# Binder replacements against Streptomyces chorismate mutase

Target, chorismate mutase (possibly one domain of it): MPDPTTTNPTPSATPSPAADTTGARTPEAAELIGGARERIDALDERIIGLVQERMAVSAAVQRARMTSGGRRIHLSRENEILGHYREALGRPGTALAMTLLELSRGRA

Starting 80-residue minibinder: DRRRRRRREFRRRLRRYYYRFRELVYDDDDDEFDGAVQIFFFILDDYGQGRARRRIARAFRRRDKLAILDIVLDLYRRAA

The predicted pose of the binder on its target:
């Protein structure tokens, strides 16, 4: 029986024996994992959008700071941001926040 | 390869804050200086640099800004 999961989906709702795409060994688990993956993908799109919005707001703040007298980024403020992420997400949260700051300010 | 990439990341993150920190040693802006030291603690924790962290913490209690700068510079050069 042909298996359409390697290229394009067919109109069939039949559970696919391509369990390798989910790693599940039963149709029931494969369906749950597939649904969760769809939810995760949607969350990732929202996260990416929020990061892009954060970058735009940060750029506007940087422009305002430069226009008013060229004041440098305040390290006490960056420390507050790092601390906030650390409190919310633990040590991986600190690493995430450092990446967000790098995306917003660029590298030295 | 993975070790080399992690070392490059460590060096990059130190560099991002090092030059501003060097300026702060002479500016007497205590809030910005304290913020910078805390950022170095976050970096050192992430990269397993407990000995350097303890050395900086001791220098910070003494308010020895130049000692802290020397420790960070040494870390930066050794990560090259």
């Amino acid at each position: 029986m042909p298996d359409p999961t390697t290229t394009n989906p067919t109109p069939s709702a039949t559970p696919s024996p391509a369990a390798d795409t989910t790693g599940a060994r039963t149709p029931e688990a494969a369906e749950l994992i597939g649904g969760a993956r769809e939810r995760i993908d949607a969350l990732d799109e929202r996260i990416i959008g929020l990061v892009q919005e954060r970058m735009a707001v940060s750029a506007a703040v940087q422009r305002a700071r430069m226009t008013s007298g060229g004041r440098r980024i305040h390290l006490s403020r960056e420390n507050e941001i790092l601390g906030h992420y650390r409190e919310a997400l633990g040590r991986p949260g600190t690493a995430l926040a450092m990446t967000l700051l790098e995306l917003s300010r660029g590298r030295a | 390869d993975r070790r080399r990439r992690r070392r490059r990341e460590f060096r990059r993150r130190l560099r991002r804050y090092y030059y501003r920190f060097r300026e702060l040693v002479y500016d007497d802006d205590d809030d910005e200086f304290d913020g910078a030291v805390q950022i170095f603690f976050f970096i050192l924790d992430d990269y397993g640099q407990g000995r350097a962290r303890r050395r900086i913490a001791r220098a910070f209690r003494r308010r020895d800004k130049l000692a802290i700068l020397d420790i960070v510079l040494d870390l930066y050069r050794r990560a090259a």

The binder's first two helices face a mostly helical site, where the target's nonpolar L75, L82 and M98 lie among polar residues such as S76, E78 and E102. All structures and changes in binding here are computed, not measured.

Each candidate carries replacements in the binder and is compared with the template, the best design so far.

## Y17F/E32V

Problem: Y17, in helix 1, touches target L75 and hydrogen-bonds to E78. E32, in helix 2, contacts target H74 and hydrogen-bonds to S76 and the L75 and S76 backbone. What if both become nonpolar?

Solution: Predicted binding is greatly reduced, and no reliable pose emerges. Lost hydrogen bonds may be responsible, but neither replacement can be singled out.

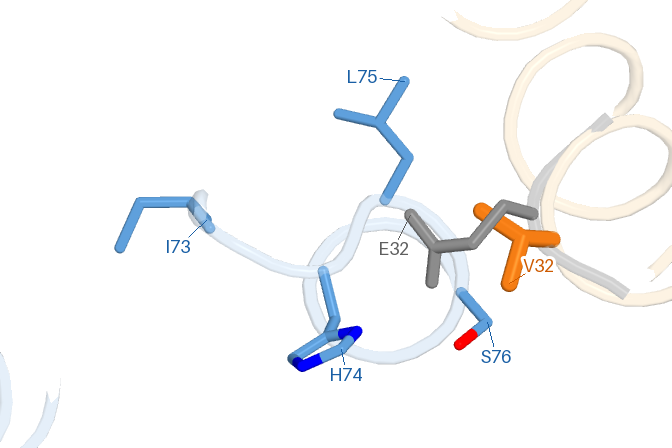
E32V overlaid on the template's pose near target H74, L75 and S76, with the old side chain gray, the new orange and target residues blue. The close-ups each come from a single predicted structure, whose polar contacts are dashed; some don't hold up in repeat predictions, and the text doesn't count them.

## R13L

Problem: R13, in helix 1, lies against target M98, hydrogen-bonds to T99 and forms a salt bridge with E102. How does leucine compare?

Solution: It reduces predicted binding and leaves the pose uncertain. Leucine could cover methionine but cannot make either polar interaction.

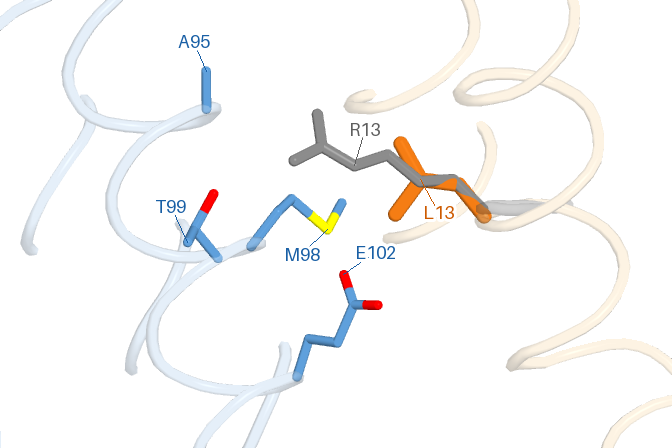
R13L near target M98, T99 and E102.

## Y17W

Problem: What happens when tryptophan takes Y17's place beside target L75 and E78?

Solution: Predicted binding is sharply reduced, with no dependable pose. The larger ring may fit poorly, and it lacks tyrosine's hydroxyl for E78.

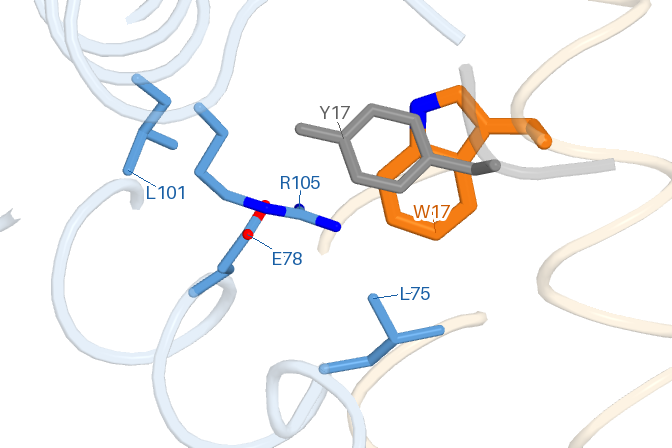
Y17W overlaid on the template's pose near target L75 and E78.

## I43V

Problem: I43, in helix 2, rests on target M98. What does trimming one methyl group do?

Solution: Predicted binding is much reduced and the placement doubtful. Valine may be too short to reach the methionine.

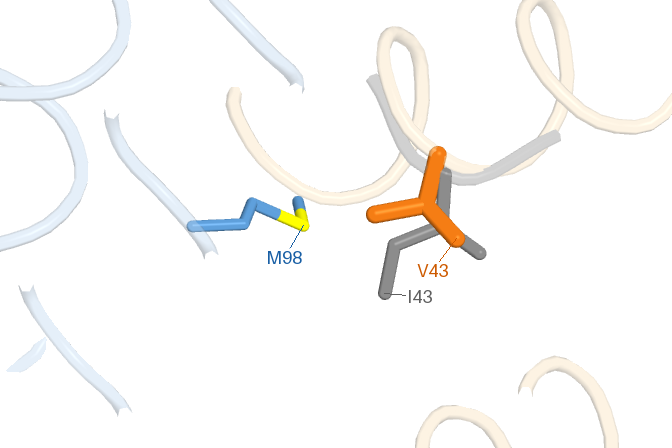
I43V overlaid on the template's pose near target M98.

## R16L/D45E

Problem: R16, in helix 1, hydrogen-bonds to the target's L101 backbone and touches E102 and the similarly charged R105. D45, in helix 2, only grazes target R86 and R91. How do leucine and glutamate fare?

Solution: Predicted binding is improved, making this the template. L16 meets target I73, and E45 forms salt bridges with R86 and R91. Binder Y17 gains target M98, R20 bonds to the I73 backbone and E23 pairs with R71, while R13 loses its bond to T99. Less repulsion from R105 or the new salt bridges could explain the gain.

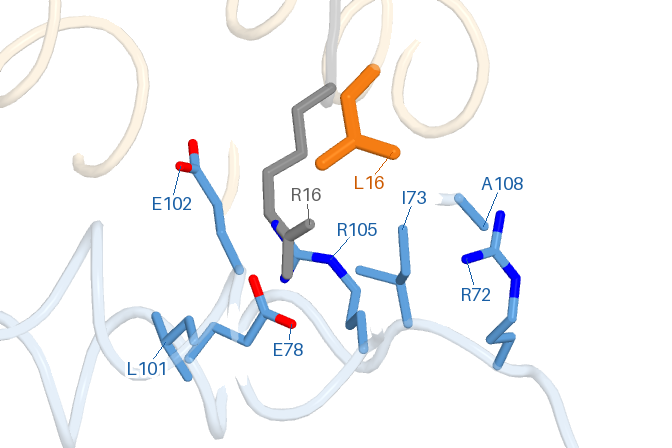
R16L near target I73, L101, E102 and R105.

## E32Y

Problem: E32 hydrogen-bonds along target L75 and S76. What is the effect of tyrosine?

Solution: A large reduction in predicted binding follows, without a credible pose. A bulky phenol probably cannot reproduce the carboxylate's hydrogen bonds.

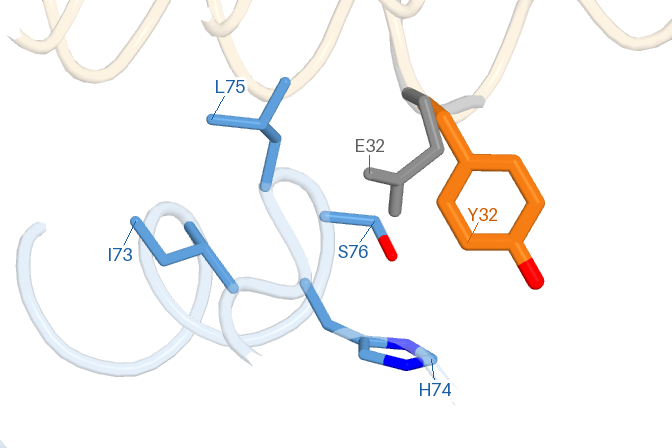
E32Y overlaid on the template's pose near target H74, L75 and S76.

## A36L/I39L

Problem: In helix 2, A36 touches target L75, and I39 sits among L75, E78, N79 and L82. What if both become leucine?

Solution: Predicted binding is strongly reduced, and the pose is unresolved. Either change might disturb the fit around L75.

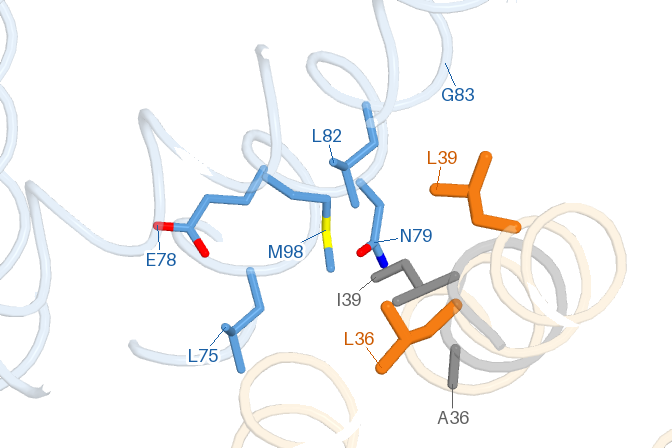
A36L/I39L near target L75, N79 and L82.

## R13F/R20K

Problem: R13 contacts target M98 and E102. R20, also in helix 1, touches target R71 and L75 and bonds to the I73 backbone. How do phenylalanine and lysine compare?

Solution: The pair greatly reduces predicted binding and yields no trustworthy pose. Losing the E102 salt bridge is a plausible cause, though lysine's share is unknown.

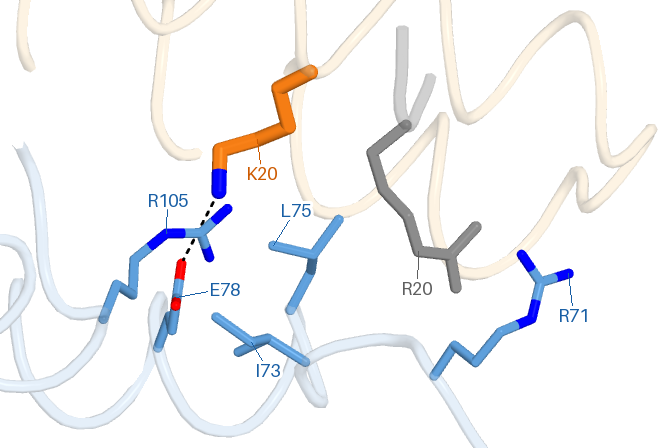
R20K near target R71, I73 and L75.

## G35E

Problem: G35, in helix 2, makes scant contact with target L75, S76 and N79. What does adding a side chain do?

Solution: Predicted binding is reduced, although E35 touches target L75 and S76 and hydrogen-bonds to N79. Binder R13 regains target T99 and L16 meets E102, but L16 and R20 lose I73, and Y17 loses M98. The added bulk may shift helix 1's seating.

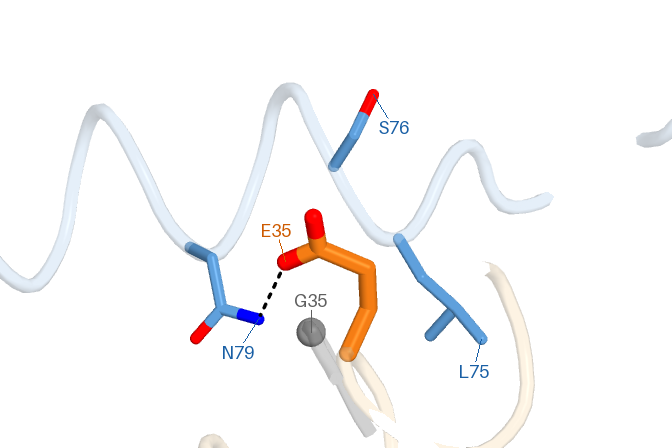
G35E near target L75, S76 and N79.

## R13I

Problem: How does a branched isoleucine serve where R13 meets target M98 and E102?

Solution: Predicted binding is heavily reduced, with no settled pose. As with leucine, nonpolar contact seems unable to replace the charge pair.

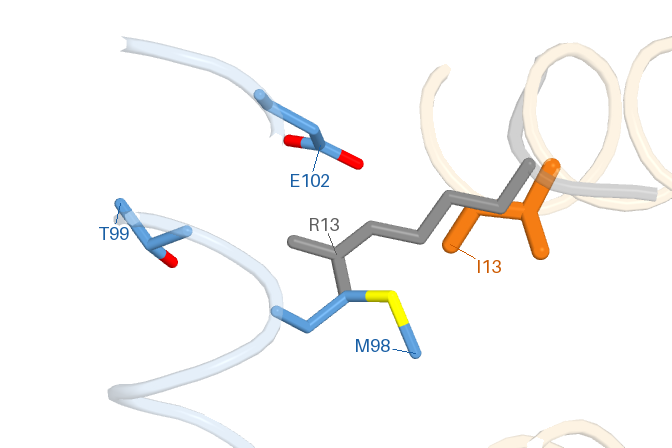
R13I overlaid on the template's pose near target M98 and E102.

## R13Q

Problem: Glutamine is polar but neutral. What happens when it replaces R13 opposite target E102?

Solution: Predicted binding is greatly reduced and the pose unreliable. Hydrogen bonding alone appears insufficient without arginine's charge or reach.

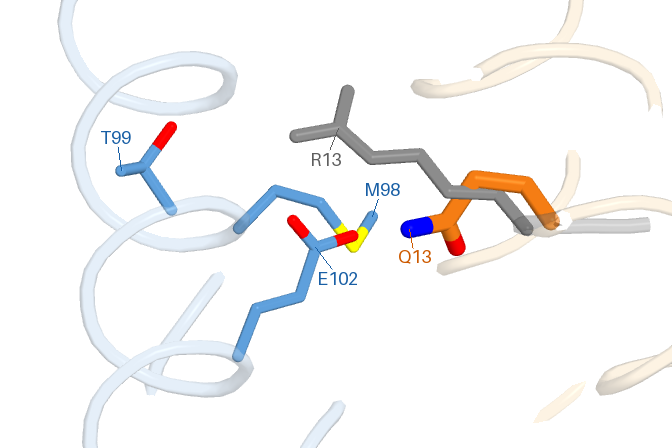
R13Q overlaid on the template's pose near target M98 and E102.

## R13D/E32D

Problem: R13 pairs with target E102, and E32 bonds to target S76. What if both become aspartate?

Solution: The candidate has much reduced predicted binding and no convincing pose. D13 could repel E102 and D32 could fall short of its partners, but the effects cannot be separated.

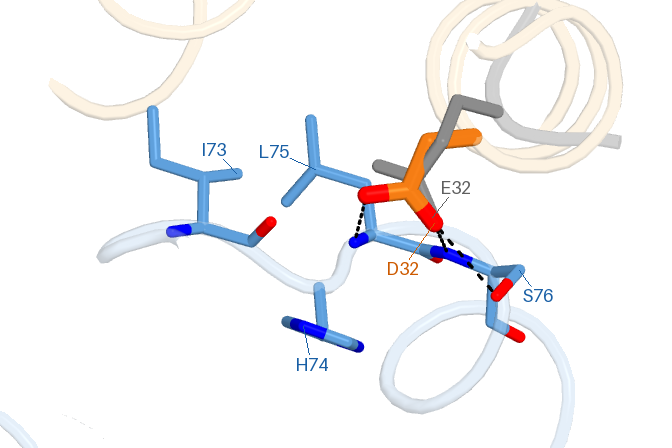
E32D near target H74, L75 and S76.

## I39L

Problem: I39 nestles against target L75, E78, N79 and L82. How does its isomer fare with A36 retained?

Solution: Leucine alone sharply reduces predicted binding and leaves the placement unclear. Side-chain shape evidently matters, and the earlier A36L/I39L result says little about position 36.

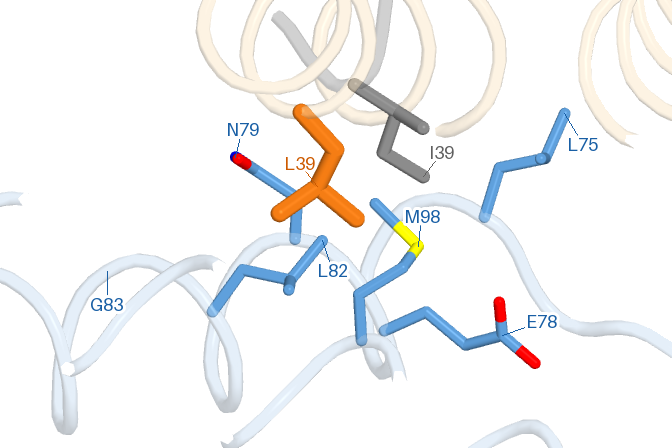
I39L overlaid on the template's pose near target L75, N79 and L82.

## E45D

Problem: E45 forms salt bridges with target R86 and R91. What does restoring aspartate do?

Solution: Predicted binding is essentially unchanged, although D45 scarcely reaches either arginine. The template keeps E45, but the earlier gain probably came from R16L.

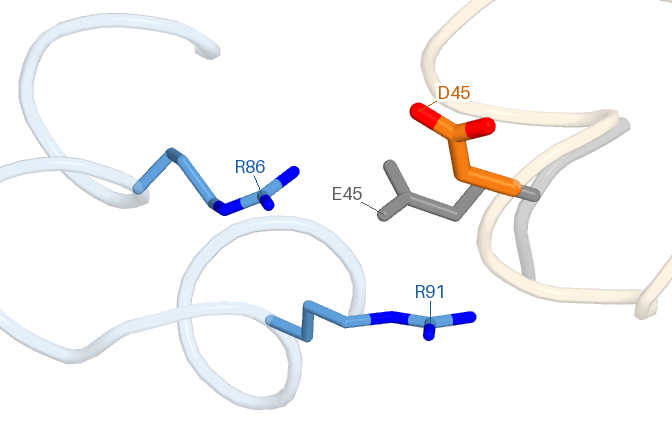
E45D near target R86 and R91.

## D27R

Problem: D27, in the loop after helix 1, pairs with target R71. What follows from reversing its charge?

Solution: Predicted binding stays about the same, and the template keeps D27. R27 puts a positive charge near target R71, yet flexible loops may accommodate it.

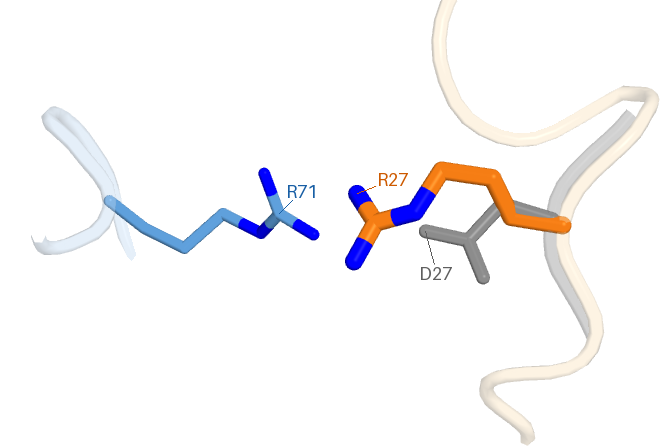
D27R near target R71.

## R20A

Problem: R20 bonds to the target's I73 backbone, touches L75 and lies against the positive R71. How does alanine compare?

Solution: Predicted binding is greatly improved, and this becomes the template. A20 fits against target I73 and L75, while binder E32 gains a hydrogen bond to H74. Relief of repulsion and crowding likely outweighs the lost backbone bond.

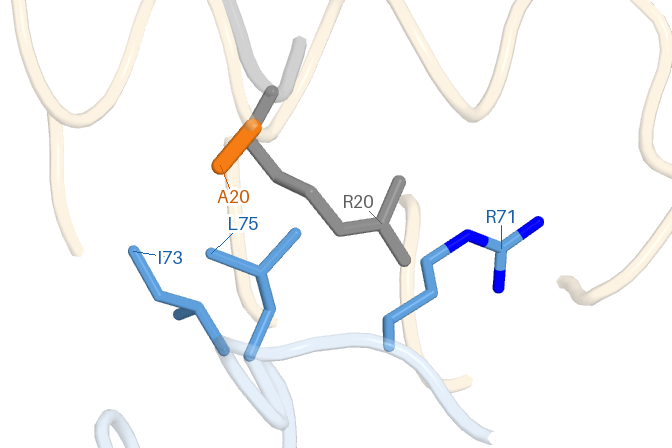
R20A near target R71, I73 and L75.

## L24G/D31W

Problem: L24, in helix 1, covers target L75, while D31, in helix 2, just brushes S76. What do glycine and tryptophan do?

Solution: Together they strongly reduce predicted binding. W31 and E32 press against target S76, but G24 loses L75, binder E23 and D27 lose their R71 salt bridges, and E32 loses its H74 bond. Glycine may loosen the helix, though either replacement could contribute.

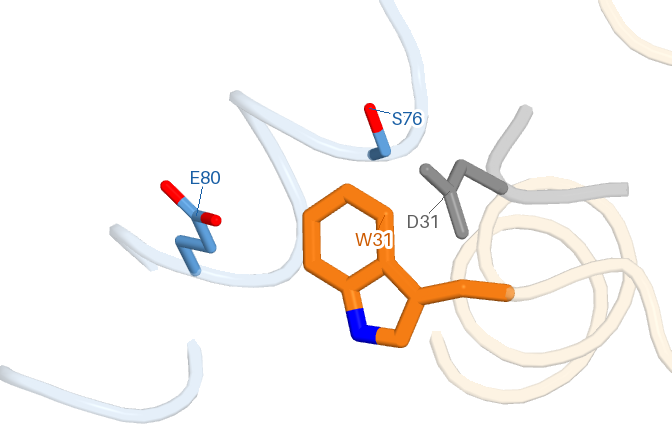
D31W near target S76 and E80.

## L16V

Problem: L16 leans on target I73. What is the effect of a smaller nonpolar residue?

Solution: Valine improves predicted binding and enters the template. V16 only skims target I73, R105 and A108, but binder Y17 gains a hydrogen bond to R105. The smaller side chain may make room for that bond.

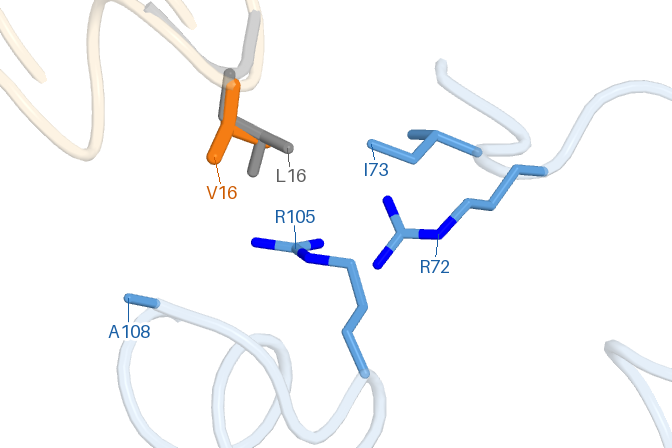
L16V near target I73, R105 and A108.

## I39E

Problem: What if glutamate replaces I39 among target L75, E78, N79 and L82?

Solution: Predicted binding is greatly reduced, with no secure pose. A charge between leucines and beside the acidic E78 is probably costly.

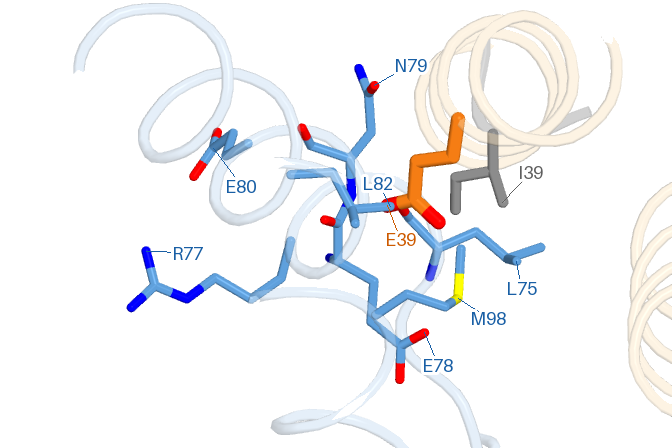
I39E overlaid on the template's pose near target L75, E78 and L82.

## The best design and what the target wants

The best design carries R16V/R20A/D45E, with a confidently modelled interface and predicted binding much improved over the start.

Its sequence: DRRRRRRREFRRRLRVYYYAFRELVYDDDDDEFDGAVQIFFFILEDYGQGRARRRIARAFRRRDKLAILDIVLDLYRRAA

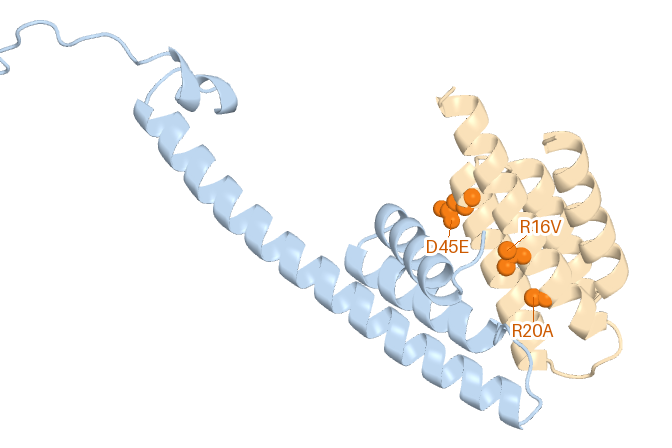
The final complex, with the target pale blue, the binder pale orange and side chains that differ from the start as orange spheres.

The predictions favor a closely fitted nonpolar center: binder I39 against target L75 and L82, and I43 against M98. Binder L24, A36 and F42 extend this patch, though none is tested alone. Around it, they favor arginine at binder position 13 for target E102, tyrosine at 17 for E78 and R105, and glutamate at 32 for H74, S76 and the nearby backbone.

Binder positions 16 and 20 do best with small, uncharged side chains, and glycine is preferred to glutamate at 35. The salt bridges from binder positions 27 and 45 appear dispensable.

The predictions argue against arginine at binder 16 or 20, beside target R105 and R71, against removing the positive charge at 13, and against reshaping or charging 39 or shortening 43. Added contacts do not by themselves improve predicted binding.